Molecular recognition of a YCII-related protein by a helical minibinder

The site on this YCII-related domain-containing protein from the Terrabacteria group poses a problem of mixed chemistry. Aromatic and aliphatic groups lie between helices and strands, bordered by charged side chains and exposed backbone. A binder must cover the nonpolar surface without stripping polar groups of water and leaving them unpartnered.

Target sequence: MRYMLTFYAIEDEWMALPQSEREAGVADIGKWFAEHAGSGRIVEGHRLARGTKTVRLGRVRKKDLPMVSDGPFIEAKESVGSYAVVDVKDEDEAIAIAKRWPGGGAVEVRPVAD

The starting binder, with 71 residues and two helices facing the site: SLTPEEIEEIFMRLFKKKEAEEAAEAAKREGPDDDDDSEFWRFWDAIFDAASDLIKLARKELKKEREAAAQ

Computed backbone of the complex, before any changes:
Amino acid sequence: MRYMLTFYAIEDEWMALPQSEREAGVADIGKWFAEHAGSGRIVEGHRLARGTKTVRLGRVRKKDLPMVSDGPFIEAKESVGSYAVVDVKDEDEAIAIAKRWPGGGAVEVRPVAD
Amino acid sequence: SLTPEEIEEIFMRLFKKKEAEEAAEAAKREGPDDDDDSEFWRFWDAIFDAASDLIKLARKELKKEREAAAQ
């Protein structure tokens, strides 16, 4: 079963760390990726570039004019930096993998429909 | 096959390379940083650029191992 993991960072938490602690955090992230990519559980992952734009299409079947704006559709969410897709037995395994993410902030776990 | 320590070392090498590339690009702009080019975002981008390359490497190695085992 496949799950999409979306990584949300809290900039202030990282930038408050001394440089040596930030480097240790990167090493922990590297270990996390090495374990789960090395086992074949991570099947895809990409950096998401900044500069998200939203195209608002208006009401269904009402021919409203499209509008383009900077930023994501849901403004209250934290910044998204990347995603990975894991192929695992079930949701419990996907959540267990996400719980060990050492990057802080949050990881959104979403099942991928067939 | 690679040990966990070797895989981590590969990741750290990729991260340092990406971080240096991001810093060099930022230095060319000569303006104040904005939110898109902040020190944090250059750091974070380097992590996931390194991760993307590592994932590709690991999947290639797993495919080779499976093909060899199927002979």
């Amino acid at each position: 079963m496949r799950y999409m993991l979306t990584f949300y960072a809290i900039e202030d938490e990282w930038m408050a760390l001394p440089q040596s602690e930030r480097e240790a955090g990167v090493a922990d992230i590297g270990k996390w990726f090495a374990e789960h990519a090395g086992s074949g559980r991570i099947v895809e992952g990409h950096r998401l570039a900044r500069g998200t734009k939203t195209v608002r299409l208006g009401r269904v079947r009402k021919k409203d004019l499209p509008m383009v704006s900077d930023g994501p559709f849901i403004e209250a969410k934290e910044s998204v930096g990347s995603y990975a897709v894991v192929d695992v037995k079930d949701e419990d395994e996907a959540i267990a993998i996400a719980k060990r993410w050492p990057g802080g902030g949050a990881v959104e776990v979403r099942p991928v429909a067939d | 096959s690679l040990t966990p320590e070797e895989i981590e070392e590969i990741f750290m090498r990729l991260f340092k390379k990406k971080e240096a590339e991001e810093a060099a690009e930022a230095a060319k702009r000569e303006g104040p940083d904005d939110d898109d080019d902040s020190e944090f975002w250059r750091f974070w981008d380097a992590i996931f650029d390194a991760a993307s390359d590592l994932i590709k490497l690991a999947r290639k190695e797993l495919k080779k191992e499976r093909e060899a085992a199927a002979q």

All structures and outcomes here were computed, so statements about binding are predictions with no measured affinity behind them. Each step was compared with the reference, the best design up to that point.

Step 1. Phe48Trp, in the binder's second helix, was predicted to bind better. Phenylalanine had lain among the target's Phe7, Phe33, Arg47, Ser82 and Trp101. Tryptophan kept these neighbours, reached the strand residues Gly45 and Ala84, and hydrogen-bonded to Ser82. The larger ring probably filled the pocket more completely while offering an NH to its polar wall. This variant became the reference.

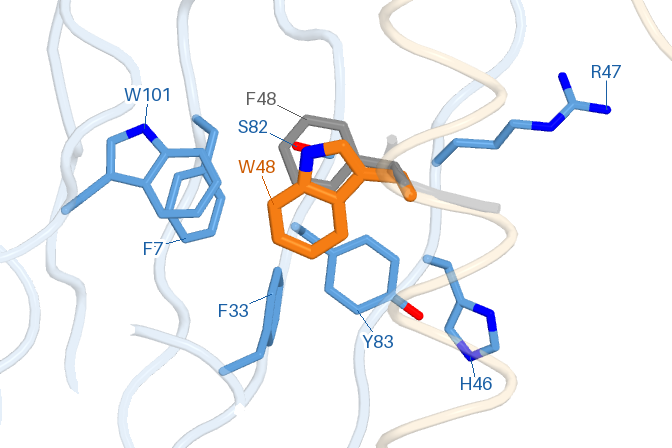
Phe48Trp among target Phe7, Phe33, Arg47, Ser82 and Trp101, with the old side chain gray, the new one orange and target residues blue. In every panel, a dashed line is a polar contact in that particular model; a bond that most other predictions lack is treated as absent in the text.

Step 2. Phe11Thr, Leu54Gln, Arg59Glu and Leu62Tyr together were predicted to bind far worse, and were discarded. In the reference, Phe11 of the first helix covered target Ile29, Gly30 and Phe33. On the second helix, Arg59 met target Val43, while the two leucines made only glancing contact. The variant could not be placed reliably on the target, so its contacts were unknown. Loss of nonpolar cover around target Phe33 was a plausible but untested cause.

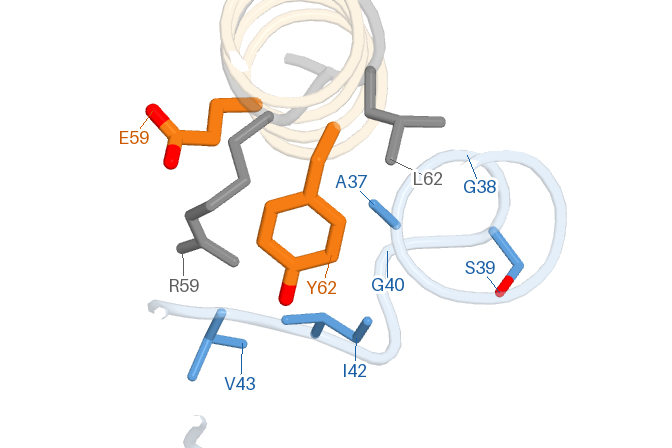
Arg59Glu and Leu62Tyr near target Ala37 to Gly40, Ile42 and Val43, with the variant overlaid on the earlier design's pose.

Step 3. Phe43Met left predicted binding about the same. Both side chains at this second-helix position rested against target Trp14 and Val26, suggesting that a flexible nonpolar chain could stand in for the ring. The reference kept phenylalanine.

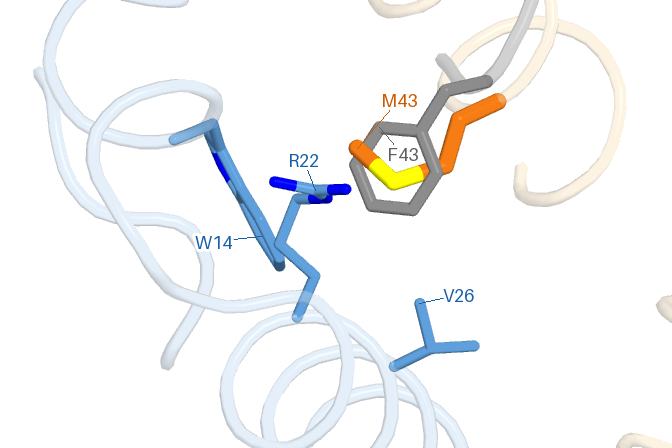
Phe43Met beside target Trp14, Arg22 and Val26.

Step 4. With Phe43Ile, Asp45Asn, Ala51Phe and Arg59Gln, all in the second helix, the design was predicted to bind much more weakly. Ile43 lost contact with target Trp14 and only grazed Val26. Asn45 gave up salt bridges to target Arg47 and Arg50, and Gln59 drew back from target Val43. Phe51 extended beyond the target's Phe33 to Ile42, Gly45 and Ala84, but broader contact there did not rescue the combination. No single mutation could be blamed, and none was kept.

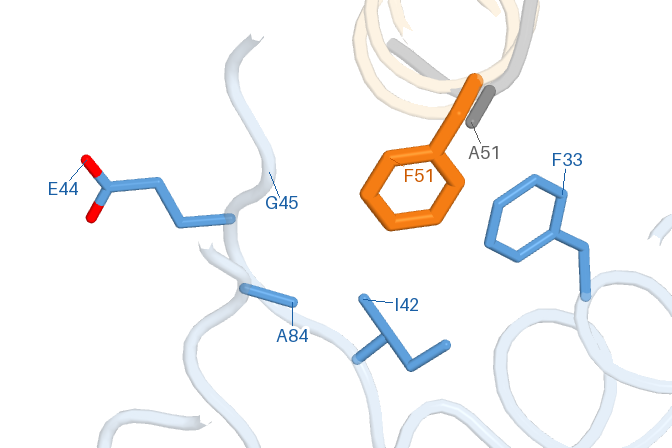
Ala51Phe beside target Phe33, Ile42, Glu44, Gly45 and Ala84.

Step 5. The combination of Pro4Gln, Ile7Leu, Phe40Tyr and Asp45Asn was predicted to bind more tightly. In the first helix, proline had scarcely reached target Ala34, whereas glutamine lay against Ala34 and Glu35 and hydrogen-bonded to the backbone of Lys31 and Glu35. Leu7 preserved the contact with target Ala34. In the second helix, Tyr40 retained target Glu11 and Met15 but lost Ala9 and Trp14. Asn45 again surrendered its salt bridges, although binder Asp37 now paired with target Arg50. The glutamine's hydrogen bonds offered an attractive explanation, but the credit belonged to the set. All four mutations entered the reference.

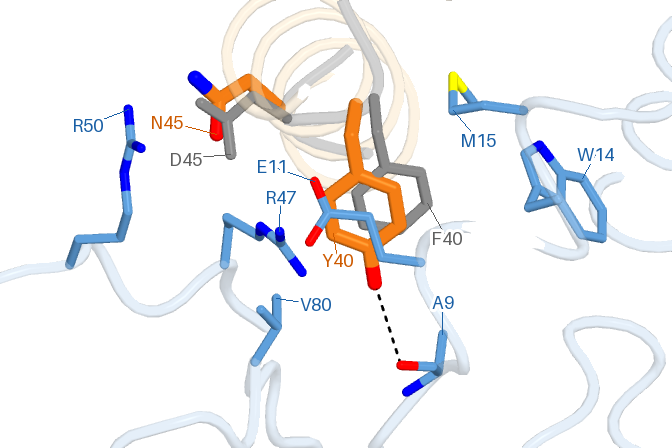
Phe40Tyr and Asp45Asn near target Glu11, Trp14, Met15, Arg47 and Arg50.

Step 6. Glu21Lys made no appreciable difference to predicted binding and was not retained. Neither side chain at this first-helix position held a steady contact with the target, which probably explained why reversing the charge mattered so little.

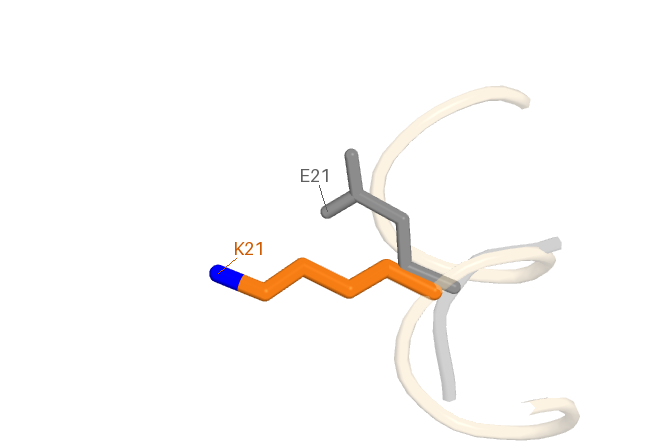
Glu21Lys, with no target residue close enough to be drawn.

Step 7. A variant carrying Glu8Asn, Tyr40Phe, Ala58Ser and Leu62Phe was predicted to bind worse. Asn8 still met target Lys31, and Ser58 still met target Ala37. Phe40 recovered target Trp14, while Phe62 settled onto target Gly38, Ser39 and Gly40. However, the binder's unmutated Gln4 lost its hydrogen bonds to the target backbone. That indirect loss may have outweighed the added nonpolar contact. The reference stood.

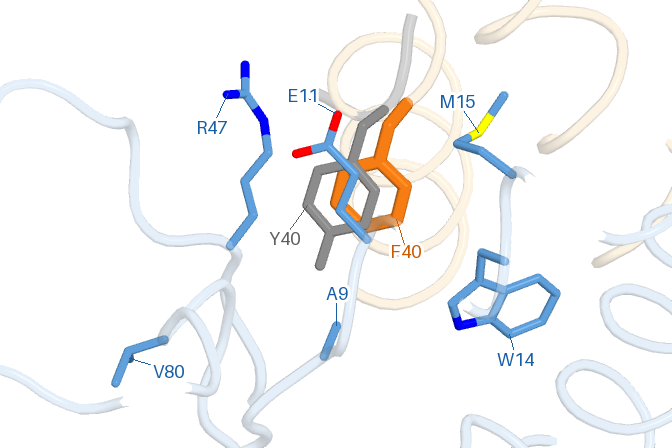
Tyr40Phe near target Ala9, Glu11, Trp14 and Met15.

Step 8. After Ile55Leu, the binder was predicted to bind more weakly. Isoleucine in the second helix had spanned the target's Phe33, Ile42 and Glu44, but leucine reached only the latter two. Binder Phe11 also lost target Phe33. Since the isomers differ in branching rather than size, the result suggested that shape mattered beside this aromatic ring. Isoleucine stayed.

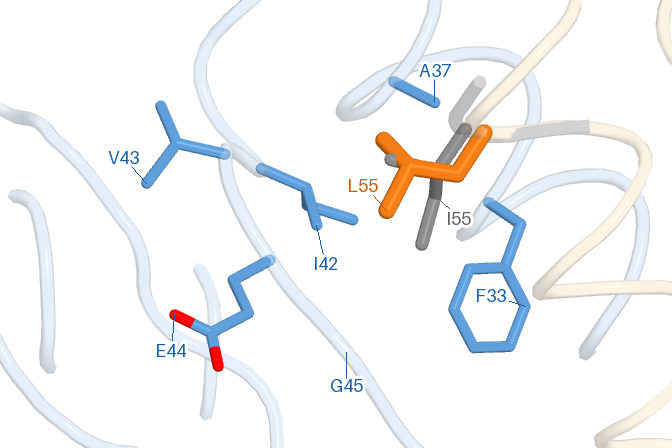
Ile55Leu near target Phe33, Ile42 and Glu44.

Step 9. Phe43Met, now made in the updated reference, was predicted to bind about as well. Phenylalanine here touched target Trp14, Met15, Arg22 and Val26, and methionine kept only Trp14 and Val26. Those two therefore seemed the more important partners, consistent with their weakening by isoleucine in step 4. The mutation was not adopted.

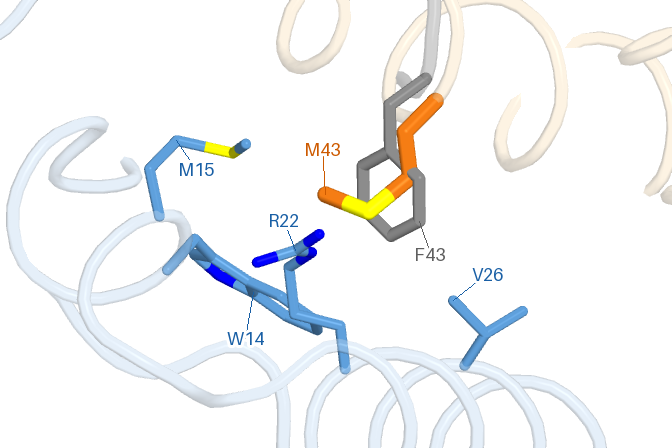
Phe43Met among target Trp14, Met15, Arg22 and Val26.

Step 10. Predicted binding was essentially unchanged by Leu62Arg. Leucine, late in the second helix, had only brushed target Ala37 to Gly40. Arginine lay along target Ser39 and Gly40 and hydrogen-bonded to the Ser39 backbone. At the edge of a site, such a bond may merely replace one to water. The reference kept leucine.

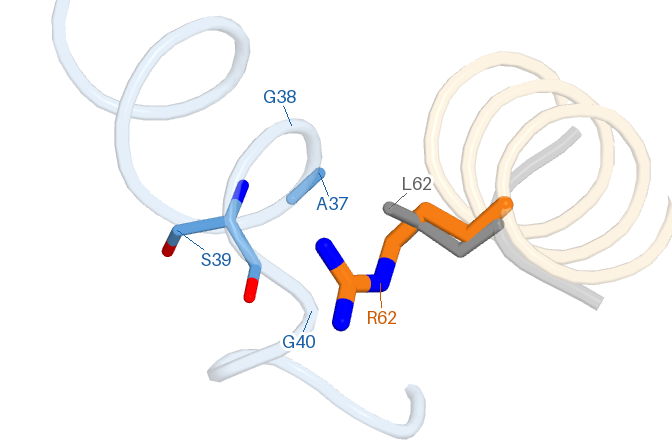
Leu62Arg beside target Ala37, Gly38, Ser39 and Gly40.

Step 11. The Phe15Tyr variant was predicted to bind neither better nor worse. Either ring, projecting from the first helix, rested on target Val26, and the added hydroxyl found no target partner. The mutation was set aside.

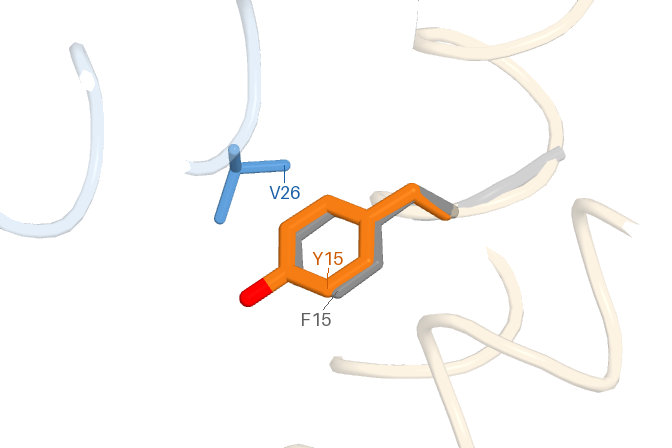
Phe15Tyr beside target Val26.

Step 12. Gln4Tyr, Leu7Met, Ala51Leu and Leu62His gave a design predicted to bind far worse. Tyr4 and Met7 both reached target Gly38, but the backbone hydrogen bonds made by Gln4 disappeared. Leu51 met target Phe33, as alanine had, while binder Phe11 lost that ring. His62 made no lasting contact. Missing hydrogen bonds and crowding at position 51 were both possible causes, and the set was dropped.

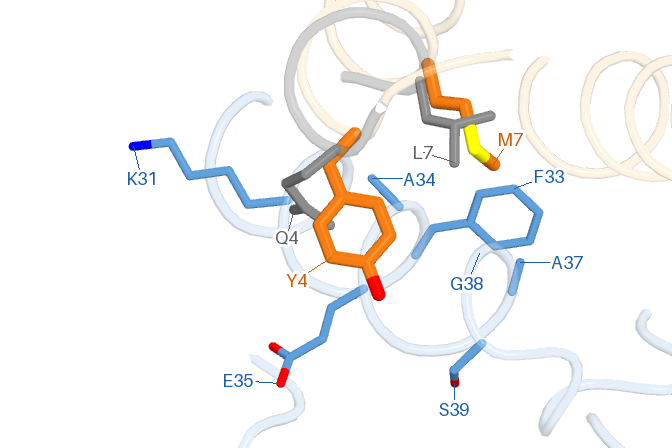
Gln4Tyr and Leu7Met near target Lys31, Ala34, Glu35 and Gly38.

Step 13. When Leu7Lys, Glu8Asp, Glu39Ile and Asn45Asp were combined, the binder was predicted to bind more weakly. In the first helix, Lys7 touched target Ala34 and Gly38, and Asp8 stayed beside target Lys31. In the second, Ile39 kept target Met15 but forfeited a salt bridge to Arg22, while Asp45 restored one to target Arg47. Binder Phe11 also lost target Phe33, and binder Trp48 lost target Ala84. The recovered ion pair apparently could not offset the other changes, and the reference remained.

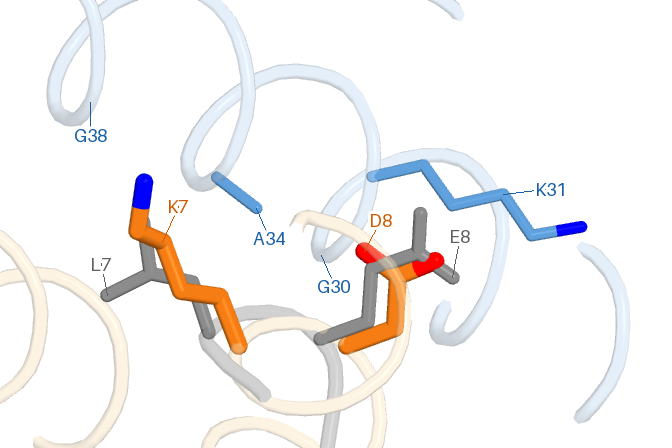
Glu8Asp and Leu7Lys near target Gly30, Lys31, Ala34 and Gly38.

Step 14. With Ser52Gln, predicted binding held roughly level. Serine in the second helix had only skimmed the target strand at Gly45 and His46. Glutamine hydrogen-bonded to the Gly45 backbone and lay against His46. Meanwhile binder Ile47 lost target Val26 and binder Trp48 lost target Ala84, so gains and losses may have cancelled. Serine was retained.

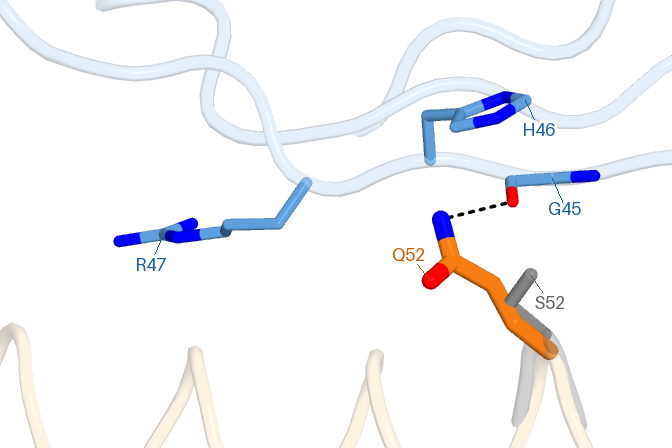
Ser52Gln beside target Gly45, His46 and Arg47.

Step 15. Ala58Glu was predicted to bind worse. Alanine in the second helix had sat against target Ala37, whereas glutamate shifted to Gly38 and formed no salt bridge. A close approach to the target helix probably suited a methyl group better than a longer chain with an unpaired charge. The reference kept alanine.

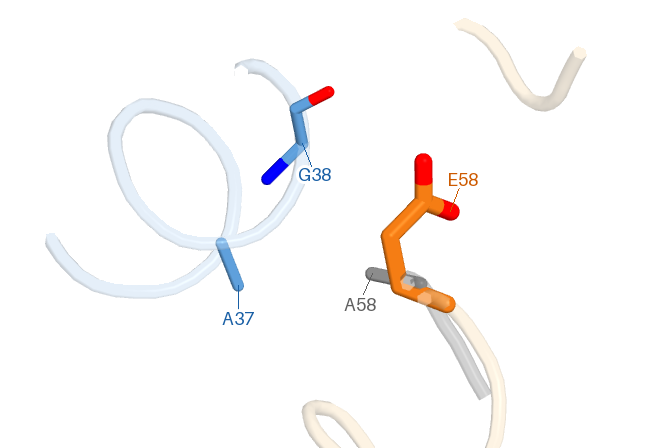
Ala58Glu beside target Ala37 and Gly38.

Step 16. The design bearing Gln4His, Glu39Ile, Ile47Leu and Arg59Ile was predicted to bind less tightly. His4 touched target Glu35 without making glutamine's backbone hydrogen bonds, and Ile39 could not pair with target Arg22. Leu47 preserved contact with target Val26 and Ile29, as did Ile59 with target Val43, but binder Phe11 slipped off target Phe33. The polar losses echoed steps 12 and 13, though their separate costs remained unknown. Nothing was carried forward.

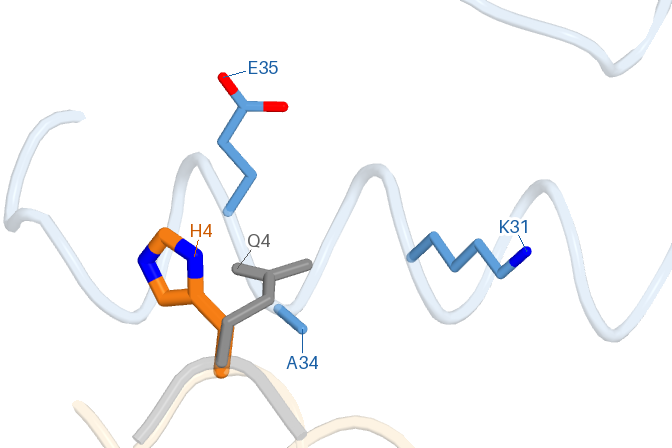
Gln4His near target Lys31, Ala34 and Glu35.

Step 17. Phe11Met, Tyr40Arg, Leu54Ile and Arg59Gln were together predicted to bind much more weakly. Arg40 formed salt bridges with target Glu11 and Asp12, and Gln59 hydrogen-bonded to the backbone of target Ile42. However, Met11 kept only target Gly30, losing Phe33, and Ile54 made just marginal contact with that ring. New polar bonds seemed a poor exchange for nonpolar cover, particularly as binder positions 11 and 54 had also changed in step 2. The variant was rejected.

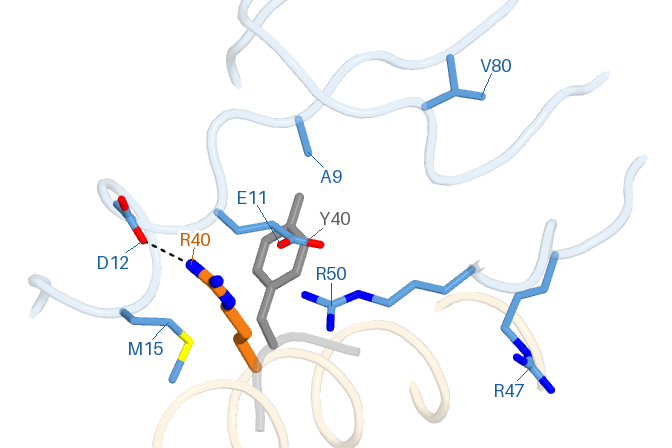
Tyr40Arg near target Glu11, Asp12 and Met15.

Step 18. Trp41Tyr was predicted to bind about as tightly as the reference. Tryptophan, early in the second helix, had lain across target Arg47, Ala49 and Arg50. Tyrosine kept Arg50 and hydrogen-bonded to target Glu11, while binder Asp37 lost its salt bridge to Arg50. The exchange appeared neutral and was not kept.

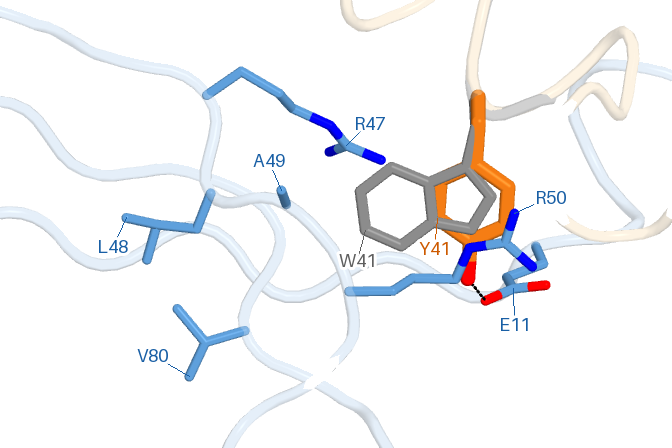
Trp41Tyr near target Glu11, Arg47, Ala49 and Arg50.

Step 19. Trp41Gly produced little change in predicted binding. The ring's contacts vanished, while the glycine backbone and binder Asn45 each hydrogen-bonded to target Arg47. Together with step 18, this suggested that the large side chain contributed little, or that its contribution was readily replaced. The reference was left unaltered.

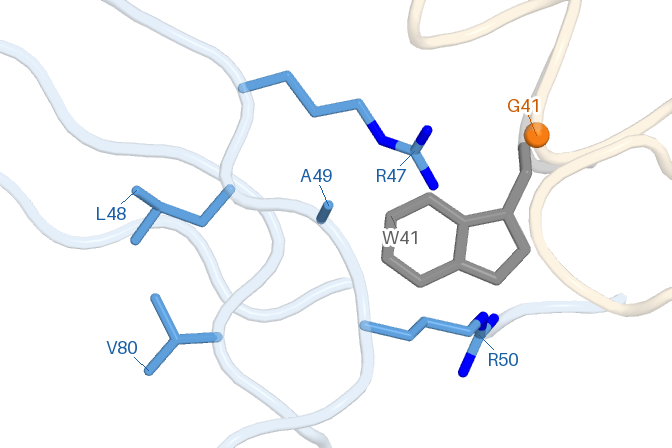
Trp41Gly near target Arg47, Ala49 and Arg50.

The best design overall was the reference from step 5. It carried Pro4Gln, Ile7Leu, Phe40Tyr, Asp45Asn and Phe48Trp, had a confidently modelled interface, and was predicted to bind better than the starting binder.

Final sequence: SLTQEELEEIFMRLFKKKEAEEAAEAAKREGPDDDDDSEYWRFWNAIWDAASDLIKLARKELKKEREAAAQ

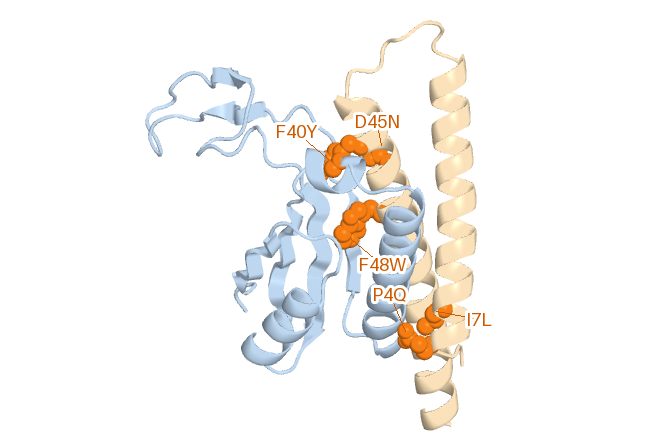
The whole final complex, with the target pale blue, the binder pale orange and side chains that differ from the start shown as orange spheres.

For this target, the predictions favored a closely fitted nonpolar core. Binder position 48 was best served by tryptophan, which occupied the pocket formed by target Phe7, Phe33 and Trp101 and hydrogen-bonded to Ser82. Around target Phe33, they favored β-branched isoleucine at 55 and, on evidence from combined mutations only, phenylalanine at 11, alanine at 51 and leucine at 54. Position 43 accepted phenylalanine or methionine against target Trp14 and Val26, and position 58 suited small, uncharged alanine. Binder Trp44 and Ile47 extended the core over target Ile29, but neither was tested alone.

At the rim, the predictions favored designs in which binder Gln4 bonded to the target's helical backbone and binder Glu39 paired with target Arg22, although neither effect was isolated. Binder positions 15, 21, 41, 52 and 62 tolerated the single substitutions tried. The changes to avoid were those that loosened the cover on target Phe33, put glutamate at binder position 58, or gained peripheral polar bonds at the expense of the core.